# Design review: a nanobody against transcription elongation factor 1 homolog

The target is transcription elongation factor 1 homolog from Ecdysozoa.

Target sequence, possibly one domain of the protein: MGRRKSKRKGAPRKKNIQPLPILFDCPFCNHKQSCEAKLDKAKKIGRITCTVCQEFFQTHINYLTEAIDVFNDWIDACEEEN

Starting nanobody, numbered sequentially along its chain: EVQLVESGGGLVQAGGSLRLSCAASGSVSNVLNTGWYRQAPGKQRVVVASIFSGGRTHYSNSVKGRFTISRDNAKNTVYLQMNSLKPEDTAVYYCWLLGRSFESYWGQGTQVTVSS

Computed backbone of the complex, before any changes:
């Protein structure tokens, strides 16, 4: 009987949950929710990568930096390359 | 509010070349990226190449080294030079424009057919 014991994966308990990935639309290939920002606060590096087209951006971060800040820096850098 | 008009498609033998053009009109001052998608029969529309407002380019792996995207800002026109064409490049090619607020605009498409 006990078929319901696999609810570990399907039980959205927040007691010690890793944060859900913050996903953004890719400005290069326009694939929705394909870009994940990963922030390494210990190394002070933020990196955002599109899982579809592999375009990426890396920048320095601090303890106040959020995923959206890395994404916005990426967009700004793309516009600056006139 | 933005209109895109593709041209330059047609029938070409394998190994040949074509140049596609996409002329943009309307409120084009807010462009973040422009480029080309293609859709073969029965398949999804997929990115081919794009060029960012700052000039950074992107190519799918299947076209790298064969296709070149370029832009003439004075004419609001983006070009796709397609060299060394293969039968698998046969598709409807769509011009695509992405605005700064991530709004997308699409052209009506132009057919490219590559015969053996």
């Amino acid at each position: 009987m006990g078929r319901r014991k696999s609810k570990r994966k399907g039980a959205p308990r927040k007691k010690n949950i890793q944060p859900l990935p913050i996903l953004f639309d890719c400005p290069f290939c326009n694939h929705k929710q394909s870009c994940e920002a990963k922030l390494d606060k210990a190394k002070k590096i933020g990196r955002i990568t599109c899982t579809v087209c592999q375009e990426f951006f890396q920048t320095h971060i601090n303890y106040l930096t959020e995923a959206i800040d890395v994404f916005n820096d990426w967009i700004d850098a793309c516009e600056e390359e006139n | 509010e933005v209109q895109l008009v593709e041209s330059g498609g047609g029938l070409v033998q394998a190994g040949g070349s074509l140049r596609l053009s996409c002329a943009a009109s309307g409120s084009v001052s807010n462009v973040l990226n422009t480029g080309w998608y293609r859709q073969a029969p029965g398949k999804q529309r997929v990115v081919v190449a794009s060029i960012f407002s700052g000039g950074r380019t992107h190519y799918s792996n299947s076209v790298k080294g064969r296709f070149t995207i370029s832009r003439d800002n004075a004419k609001n026109t983006v070009y796709l030079q397609m060299n060394s064409l293969k039968p698998e490049d046969t598709a409807v090619y769509y011009c695509w424009l992405l605005g700064r607020s991530f709004e997308s605009y699409w052209g009506q498409g132009t057919q490219v057919t590559v015969s053996s």

All structures and outcomes described here are model predictions, not experimental results.

1. The first candidate makes the change R100Y in the binder's CDR3, where arginine forms salt bridges with target D76 and E79 and rests against the latter. Computed binding goes down, so the starting design remains the incumbent. The variant cannot be placed reliably on the target. A likely reason is that neutral tyrosine cannot replace a positive charge facing two acidic residues on a helix.

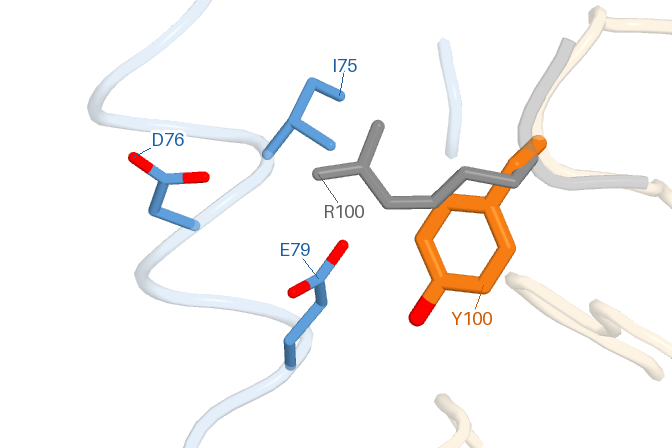
R100Y beside target I75, D76 and E79, with the old side chain in gray, the new one in orange and target residues in blue. Here and below, any dashes link polar atoms that lie close in one sampled model; the text follows the consensus of the predictions, so the two can differ.

2. L98E replaces a CDR3 leucine that only grazes target P27 and N30. The change is predicted to be harmful. No dependable binding geometry emerges, but a carboxylate may be costly to shield from water beside the target's proline, even where leucine makes little contact.

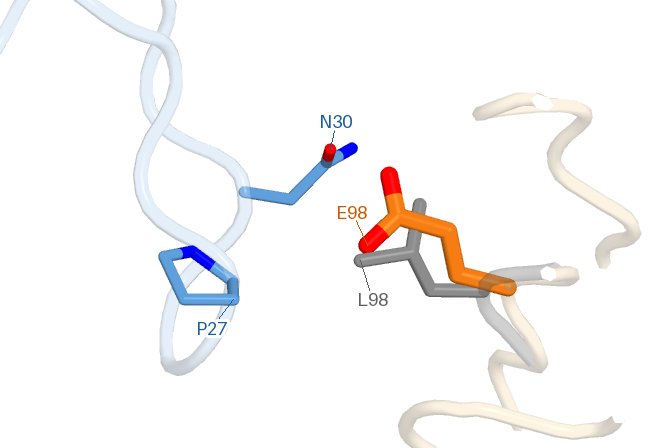
L98E overlaid on the incumbent's pose, with target P27 and N30.

3. S50M alters a CDR2 serine that hydrogen-bonds to the backbone of target F28. This candidate underperforms the incumbent in silico. Its placement is uncertain, though methionine lacks the hydroxyl and probably needs more room than is available so near the target's main chain.

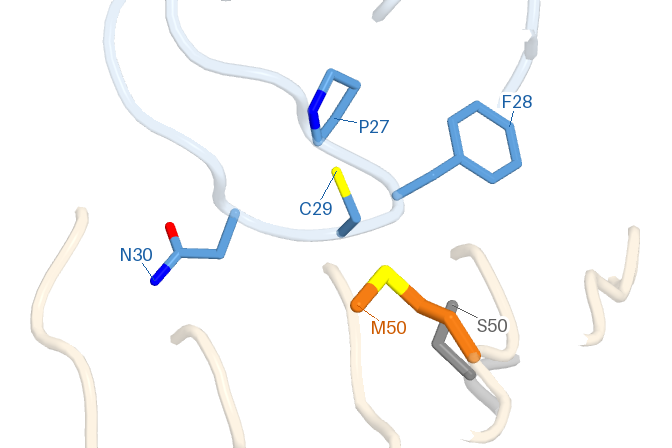
S50M superimposed on the incumbent's pose, near target P27, F28, C29 and N30.

4. F52I exchanges the CDR2 phenylalanine lying against target P27, F28 and C78 for a branched aliphatic residue. The swap is predicted to be harmless but brings no gain, and the incumbent stays. Another sizeable hydrophobic side chain may be able to stand in for the ring, a tentative reading because the model does not settle on a pose.

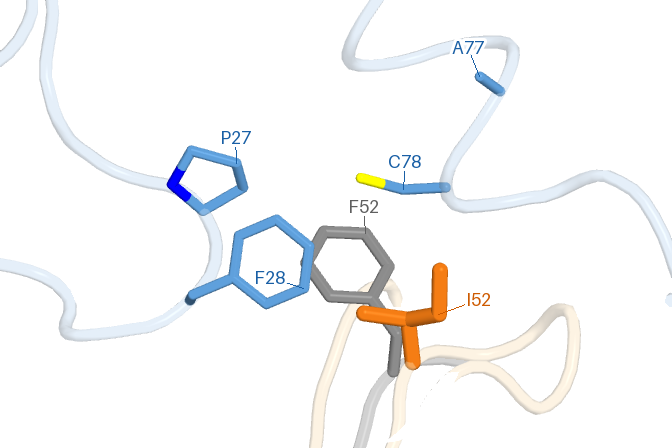
F52I with target P27, F28, A77 and C78.

5. S50F returns to the serine that bonds to the target's F28 backbone, this time with an aromatic ring. The candidate is expected to be a weaker binder. Its contacts cannot be assigned with confidence. Like methionine, phenylalanine adds bulk and removes the hydroxyl, and either effect could account for the result.

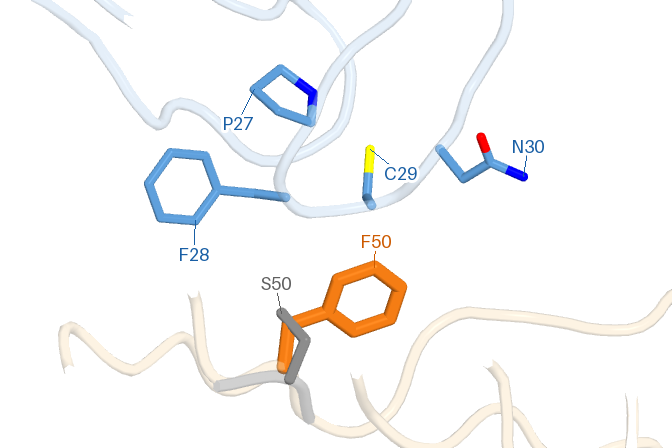
S50F laid over the incumbent's pose, alongside target P27, F28, C29 and N30.

6. G99R puts arginine in place of a CDR3 glycine that has no consistent contact with the target. Computed binding goes up, and this candidate becomes the incumbent. The arginine finds no regular partner either, but neighboring binder L98 now leans on target N30. Replacing a flexible glycine may steady the loop, and extra positive charge may suit the target's acidic helix from a distance.

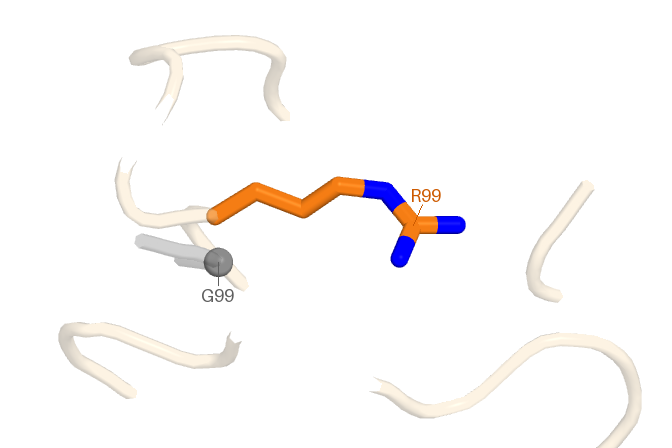
G99R, with no target residue near enough to be drawn.

7. F52P, made with G99R in place, removes the ring that covers target P27, F28 and C78. The change is predicted to be very harmful. The model gives no trustworthy complex. Proline offers less hydrophobic reach than phenylalanine or isoleucine, and its constrained backbone may also distort CDR2.

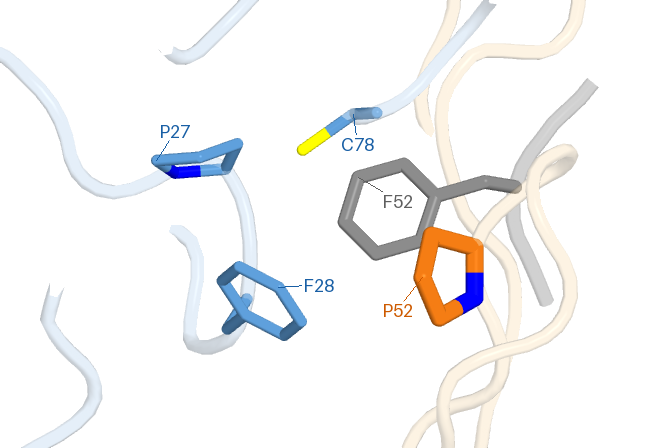
F52P next to target P27, F28 and C78.

8. F52N swaps the same phenylalanine, seated on target P27, F28 and C78, for a small polar amide. Computed binding goes down sharply. Although the pose is again unresolved, the three changes at this position together suggest that the patch needs substantial nonpolar bulk, which isoleucine supplies and proline and asparagine do not.

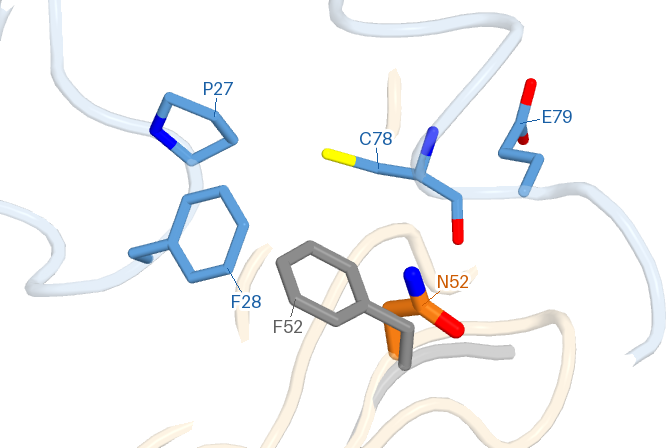
F52N overlaid on the incumbent's pose, with target P27, F28, C78 and E79.

9. R56E reverses the charge of a CDR2 arginine that rests on target F28 in the incumbent. The candidate underperforms in silico. The glutamate merely brushes target N82. Binder G54 gains a backbone hydrogen bond with that residue and binder F102 meets target C26, but binder S50 loses its bond to target F28 and binder L98 leaves target N30. Repulsion may contribute, since target E55 is close enough to pair with the arginine in the starting design.

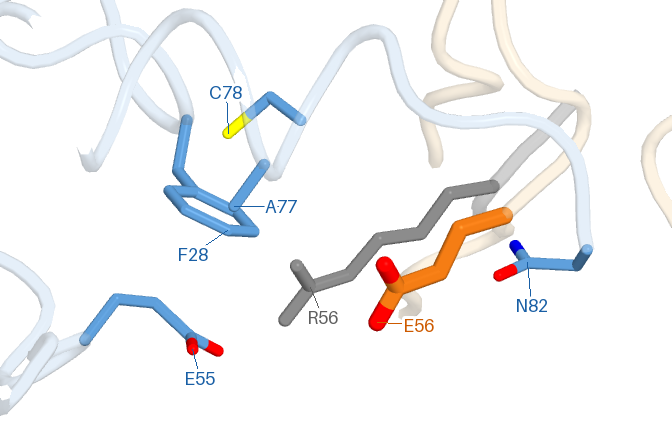
R56E among target F28, E55, A77, C78 and N82.

10. W96F shrinks the CDR3 tryptophan that lies against target C29 and N30. A weaker binder is expected. The phenylalanine holds no lasting contact with the target, which suggests that a single ring is too small to reach the stretch of loop that the indole covers.

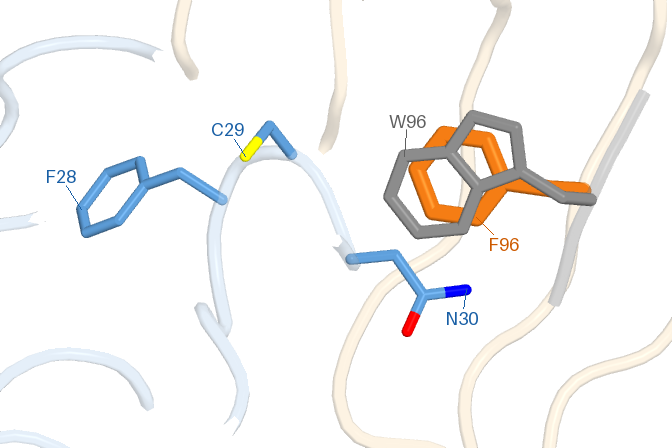
W96F with target F28, C29 and N30.

11. L32N replaces the CDR1 leucine nestled against I75 and E79 on the target's helix. In silico, this candidate underperforms the incumbent by a wide margin. It has no well-defined pose. Asparagine is not much smaller than leucine, so the probable cost is putting a polar group where a hydrophobic one meets the target's isoleucine.

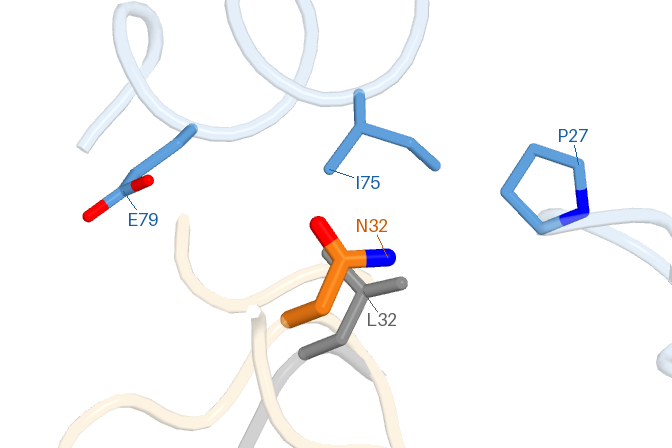
L32N near target P27, I75 and E79.

12. R56Y puts an aromatic ring in place of the arginine that sits on target F28. The change is predicted to be harmful. Tyrosine keeps that contact and binder G54 gains a backbone hydrogen bond with target N82, while binder L98 parts from target N30. Touching the target's phenylalanine therefore seems insufficient. Both replacements at position 56 remove a positive charge near target E55, which may be their shared weakness.

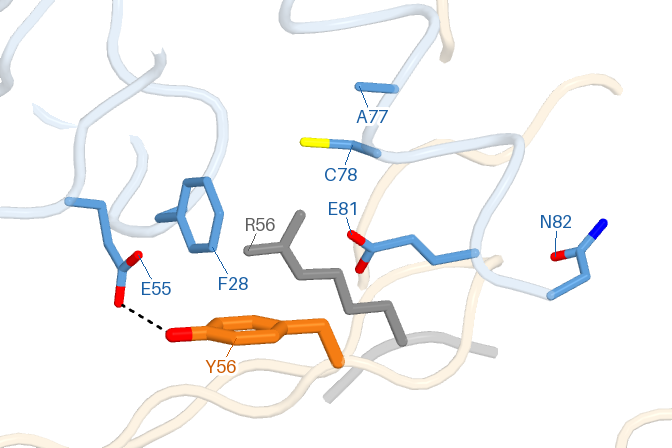
R56Y with target F28, E55, A77, C78, E81 and N82.

13. G54K introduces lysine at a CDR2 glycine that only skims target E80, E81 and N82. The candidate outperforms in silico and becomes the incumbent, now carrying G54K+G99R. The lysine shows no persistent contact in this model, so direct contacts do not explain the gain. Longer-range attraction to the target's acidic C-terminal end is a plausible cause.

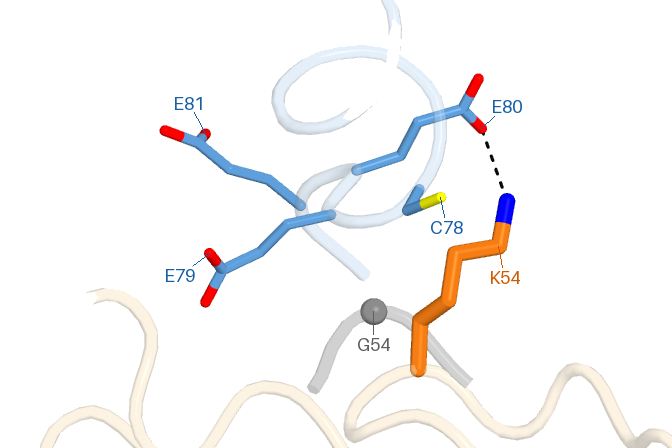
G54K beside target C78, E79, E80 and E81.

14. N33G removes the side chain of a CDR1 asparagine that hydrogen-bonds to the backbone of target P27 and F28. The result is expected to be a much weaker binder. The model cannot position it with confidence. The amide probably helps register the nanobody on the target loop, and glycine may loosen CDR1 as well.

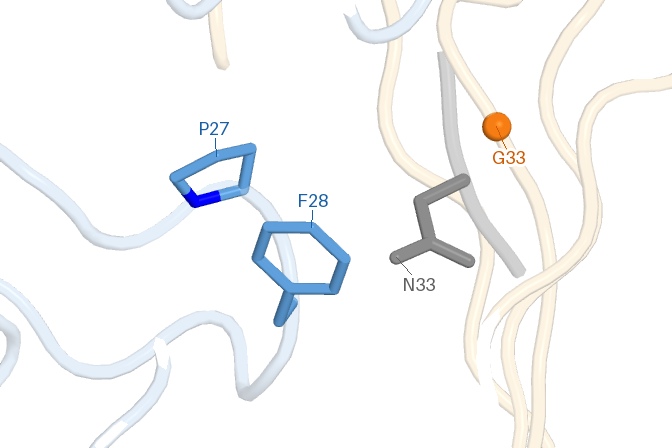
N33G with target P27 and F28.

15. S101T adds a methyl group to a CDR3 serine with no regular partner on the target. Computed binding is essentially unchanged, and the change is not carried forward. Threonine makes no sustained contact either, as might be expected for a conservative swap at a position that does not engage the target.

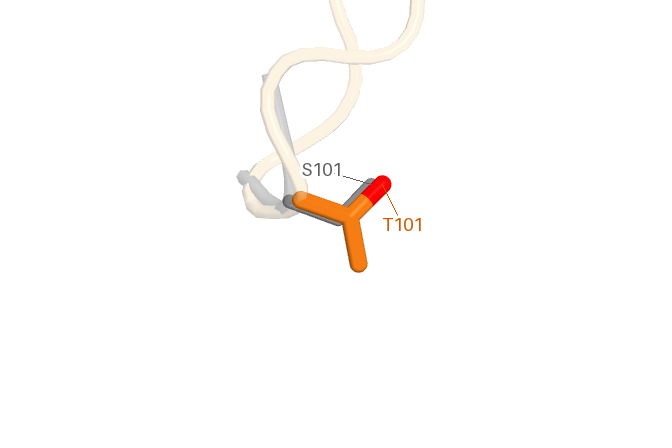
S101T, with no target residue within drawing distance.

16. W96M substitutes a flexible chain for the tryptophan that spans target C29 and N30. Computed binding goes down steeply. Methionine keeps only the contact with target N30. Binder R56 gains a salt bridge to target E55, while binder N33 loses its bond to the target's F28 backbone. Methionine fares worse than phenylalanine did against its own incumbent, despite retaining a contact, but both results suggest that the broad, rigid indole matters.

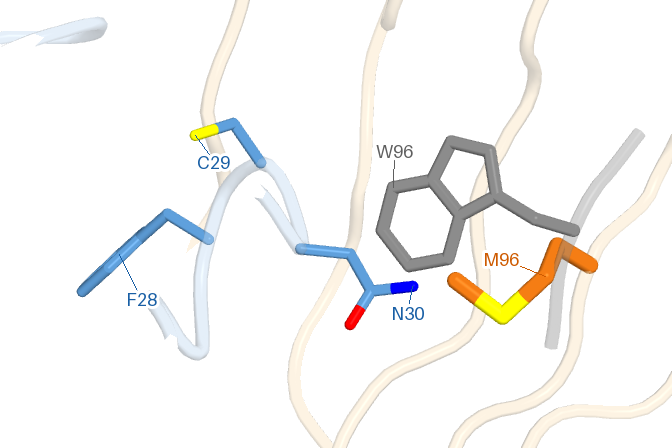
W96M alongside target F28, C29 and N30.

17. L32R places a positive charge at the CDR1 leucine, which in the incumbent touches target P27, I75 and E79. This is predicted to be strongly harmful. No reliable pose is available to show whether arginine reaches the target's glutamate. Taken with L32N, the result suggests that this site needs hydrophobic packing, even with an acidic residue beside it.

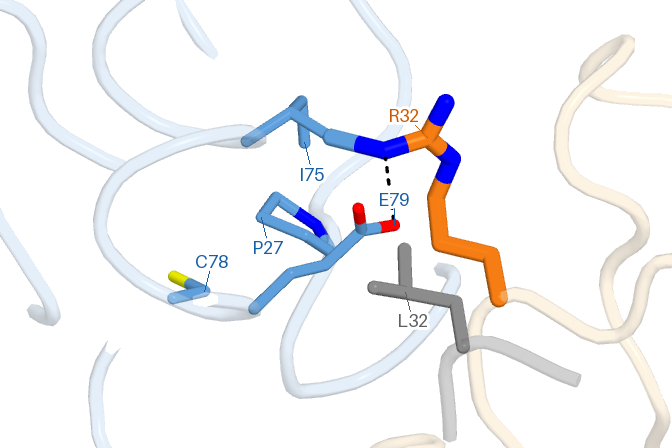
L32R with target P27, I75, C78 and E79.

18. T34M changes a CDR1 threonine that makes no stable contact with the target. The change is predicted to be helpful and joins G54K+G99R in the incumbent. Methionine does not engage the target either. Binder L98 now rests on target P27, while binder N33 gives up its bond to the target's F28 backbone. The benefit may be indirect, perhaps through packing inside the nanobody that adjusts its loops.

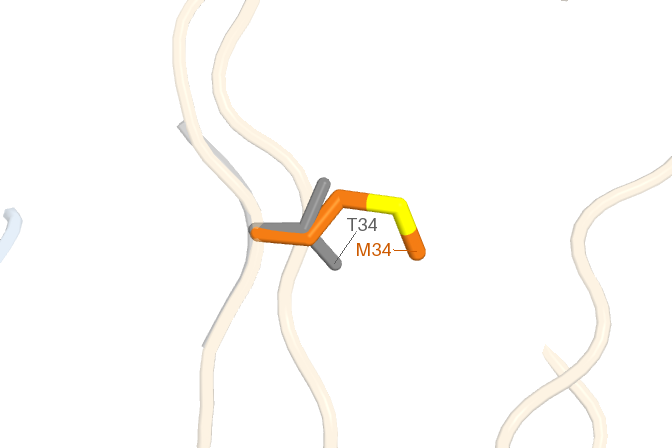
T34M, with the previous binder laid onto the new pose and no target residue close enough to draw.

19. Y105W enlarges a CDR3 tyrosine that has no consistent hold on the target. The candidate performs about as well as the incumbent in silico, so tyrosine stays. Tryptophan likewise forms no durable contact, and its larger ring appears to add nothing useful.

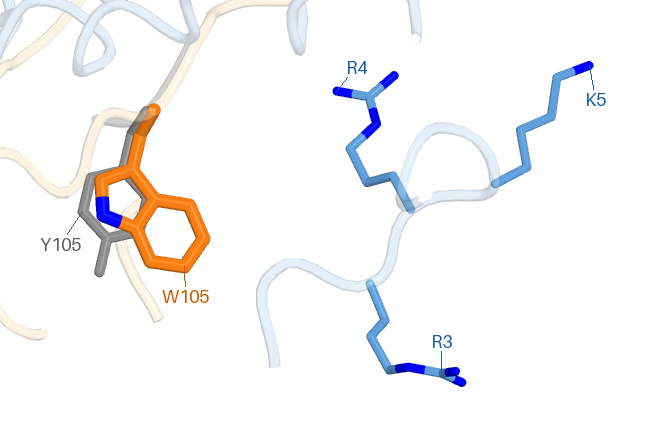
Y105W with target R3, R4 and K5.

The best design overall is T34M+G54K+G99R. It is expected to be a much stronger binder than the starting nanobody, and its interface is modelled with confidence.

Final sequence: EVQLVESGGGLVQAGGSLRLSCAASGSVSNVLNMGWYRQAPGKQRVVVASIFSKGRTHYSNSVKGRFTISRDNAKNTVYLQMNSLKPEDTAVYYCWLLRRSFESYWGQGTQVTVSS

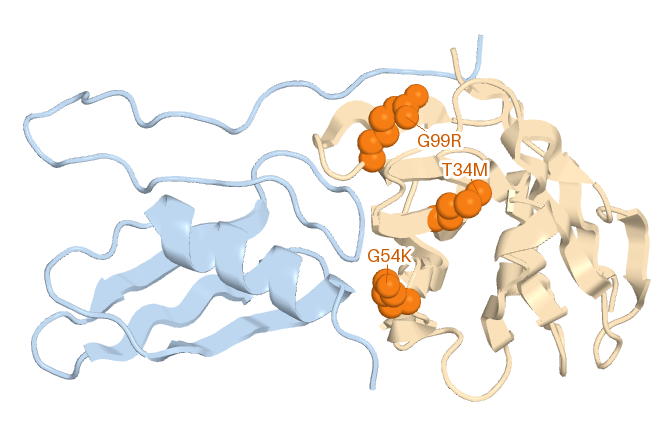
The whole final complex, with the target in pale blue, the binder in pale orange and the side chains from T34M+G54K+G99R as orange spheres.

The predictions favor a binder that holds both the target's P27 to N30 loop and its helix around I75 to E79. The loop's backbone takes hydrogen bonds: in the final model, binder N33, S50 and Y37 bond to target P27, F28 and C29, respectively. Asparagine is favored over glycine at binder position 33, and the small serine over bulky nonpolar residues at 50.

Hydrophobic side chains surround these bonds. Binder L32 meets target I75 and E79, binder F52 bridges target P27, F28 and C78, and binder W96 covers target C29 and N30. The predictions favor leucine at 32, a large hydrophobic residue at 52, where isoleucine appears tolerated, and the full tryptophan at 96. Binder Y37, V47, H58 and F102 also line the interface, but no candidate tests them.

Toward the target's acidic residues, positive charge is favored. Binder R100 pairs with target D76 and E79, and binder R56 is preferred to glutamate or tyrosine. All three retained changes arise at positions with little or no direct contact in the preceding incumbent, although binder K54 lies against target E79 in the final model. Their benefits may come from electrostatics or loop support.

Overall, the predictions favor preserving the central contacts and varying their surroundings. The binder changes to avoid are polar or charged residues at 32, glycine at 33, bulk at 50, proline or asparagine at 52, smaller side chains at 96, an acid at 98, and loss of the positive charge at 56 or 100.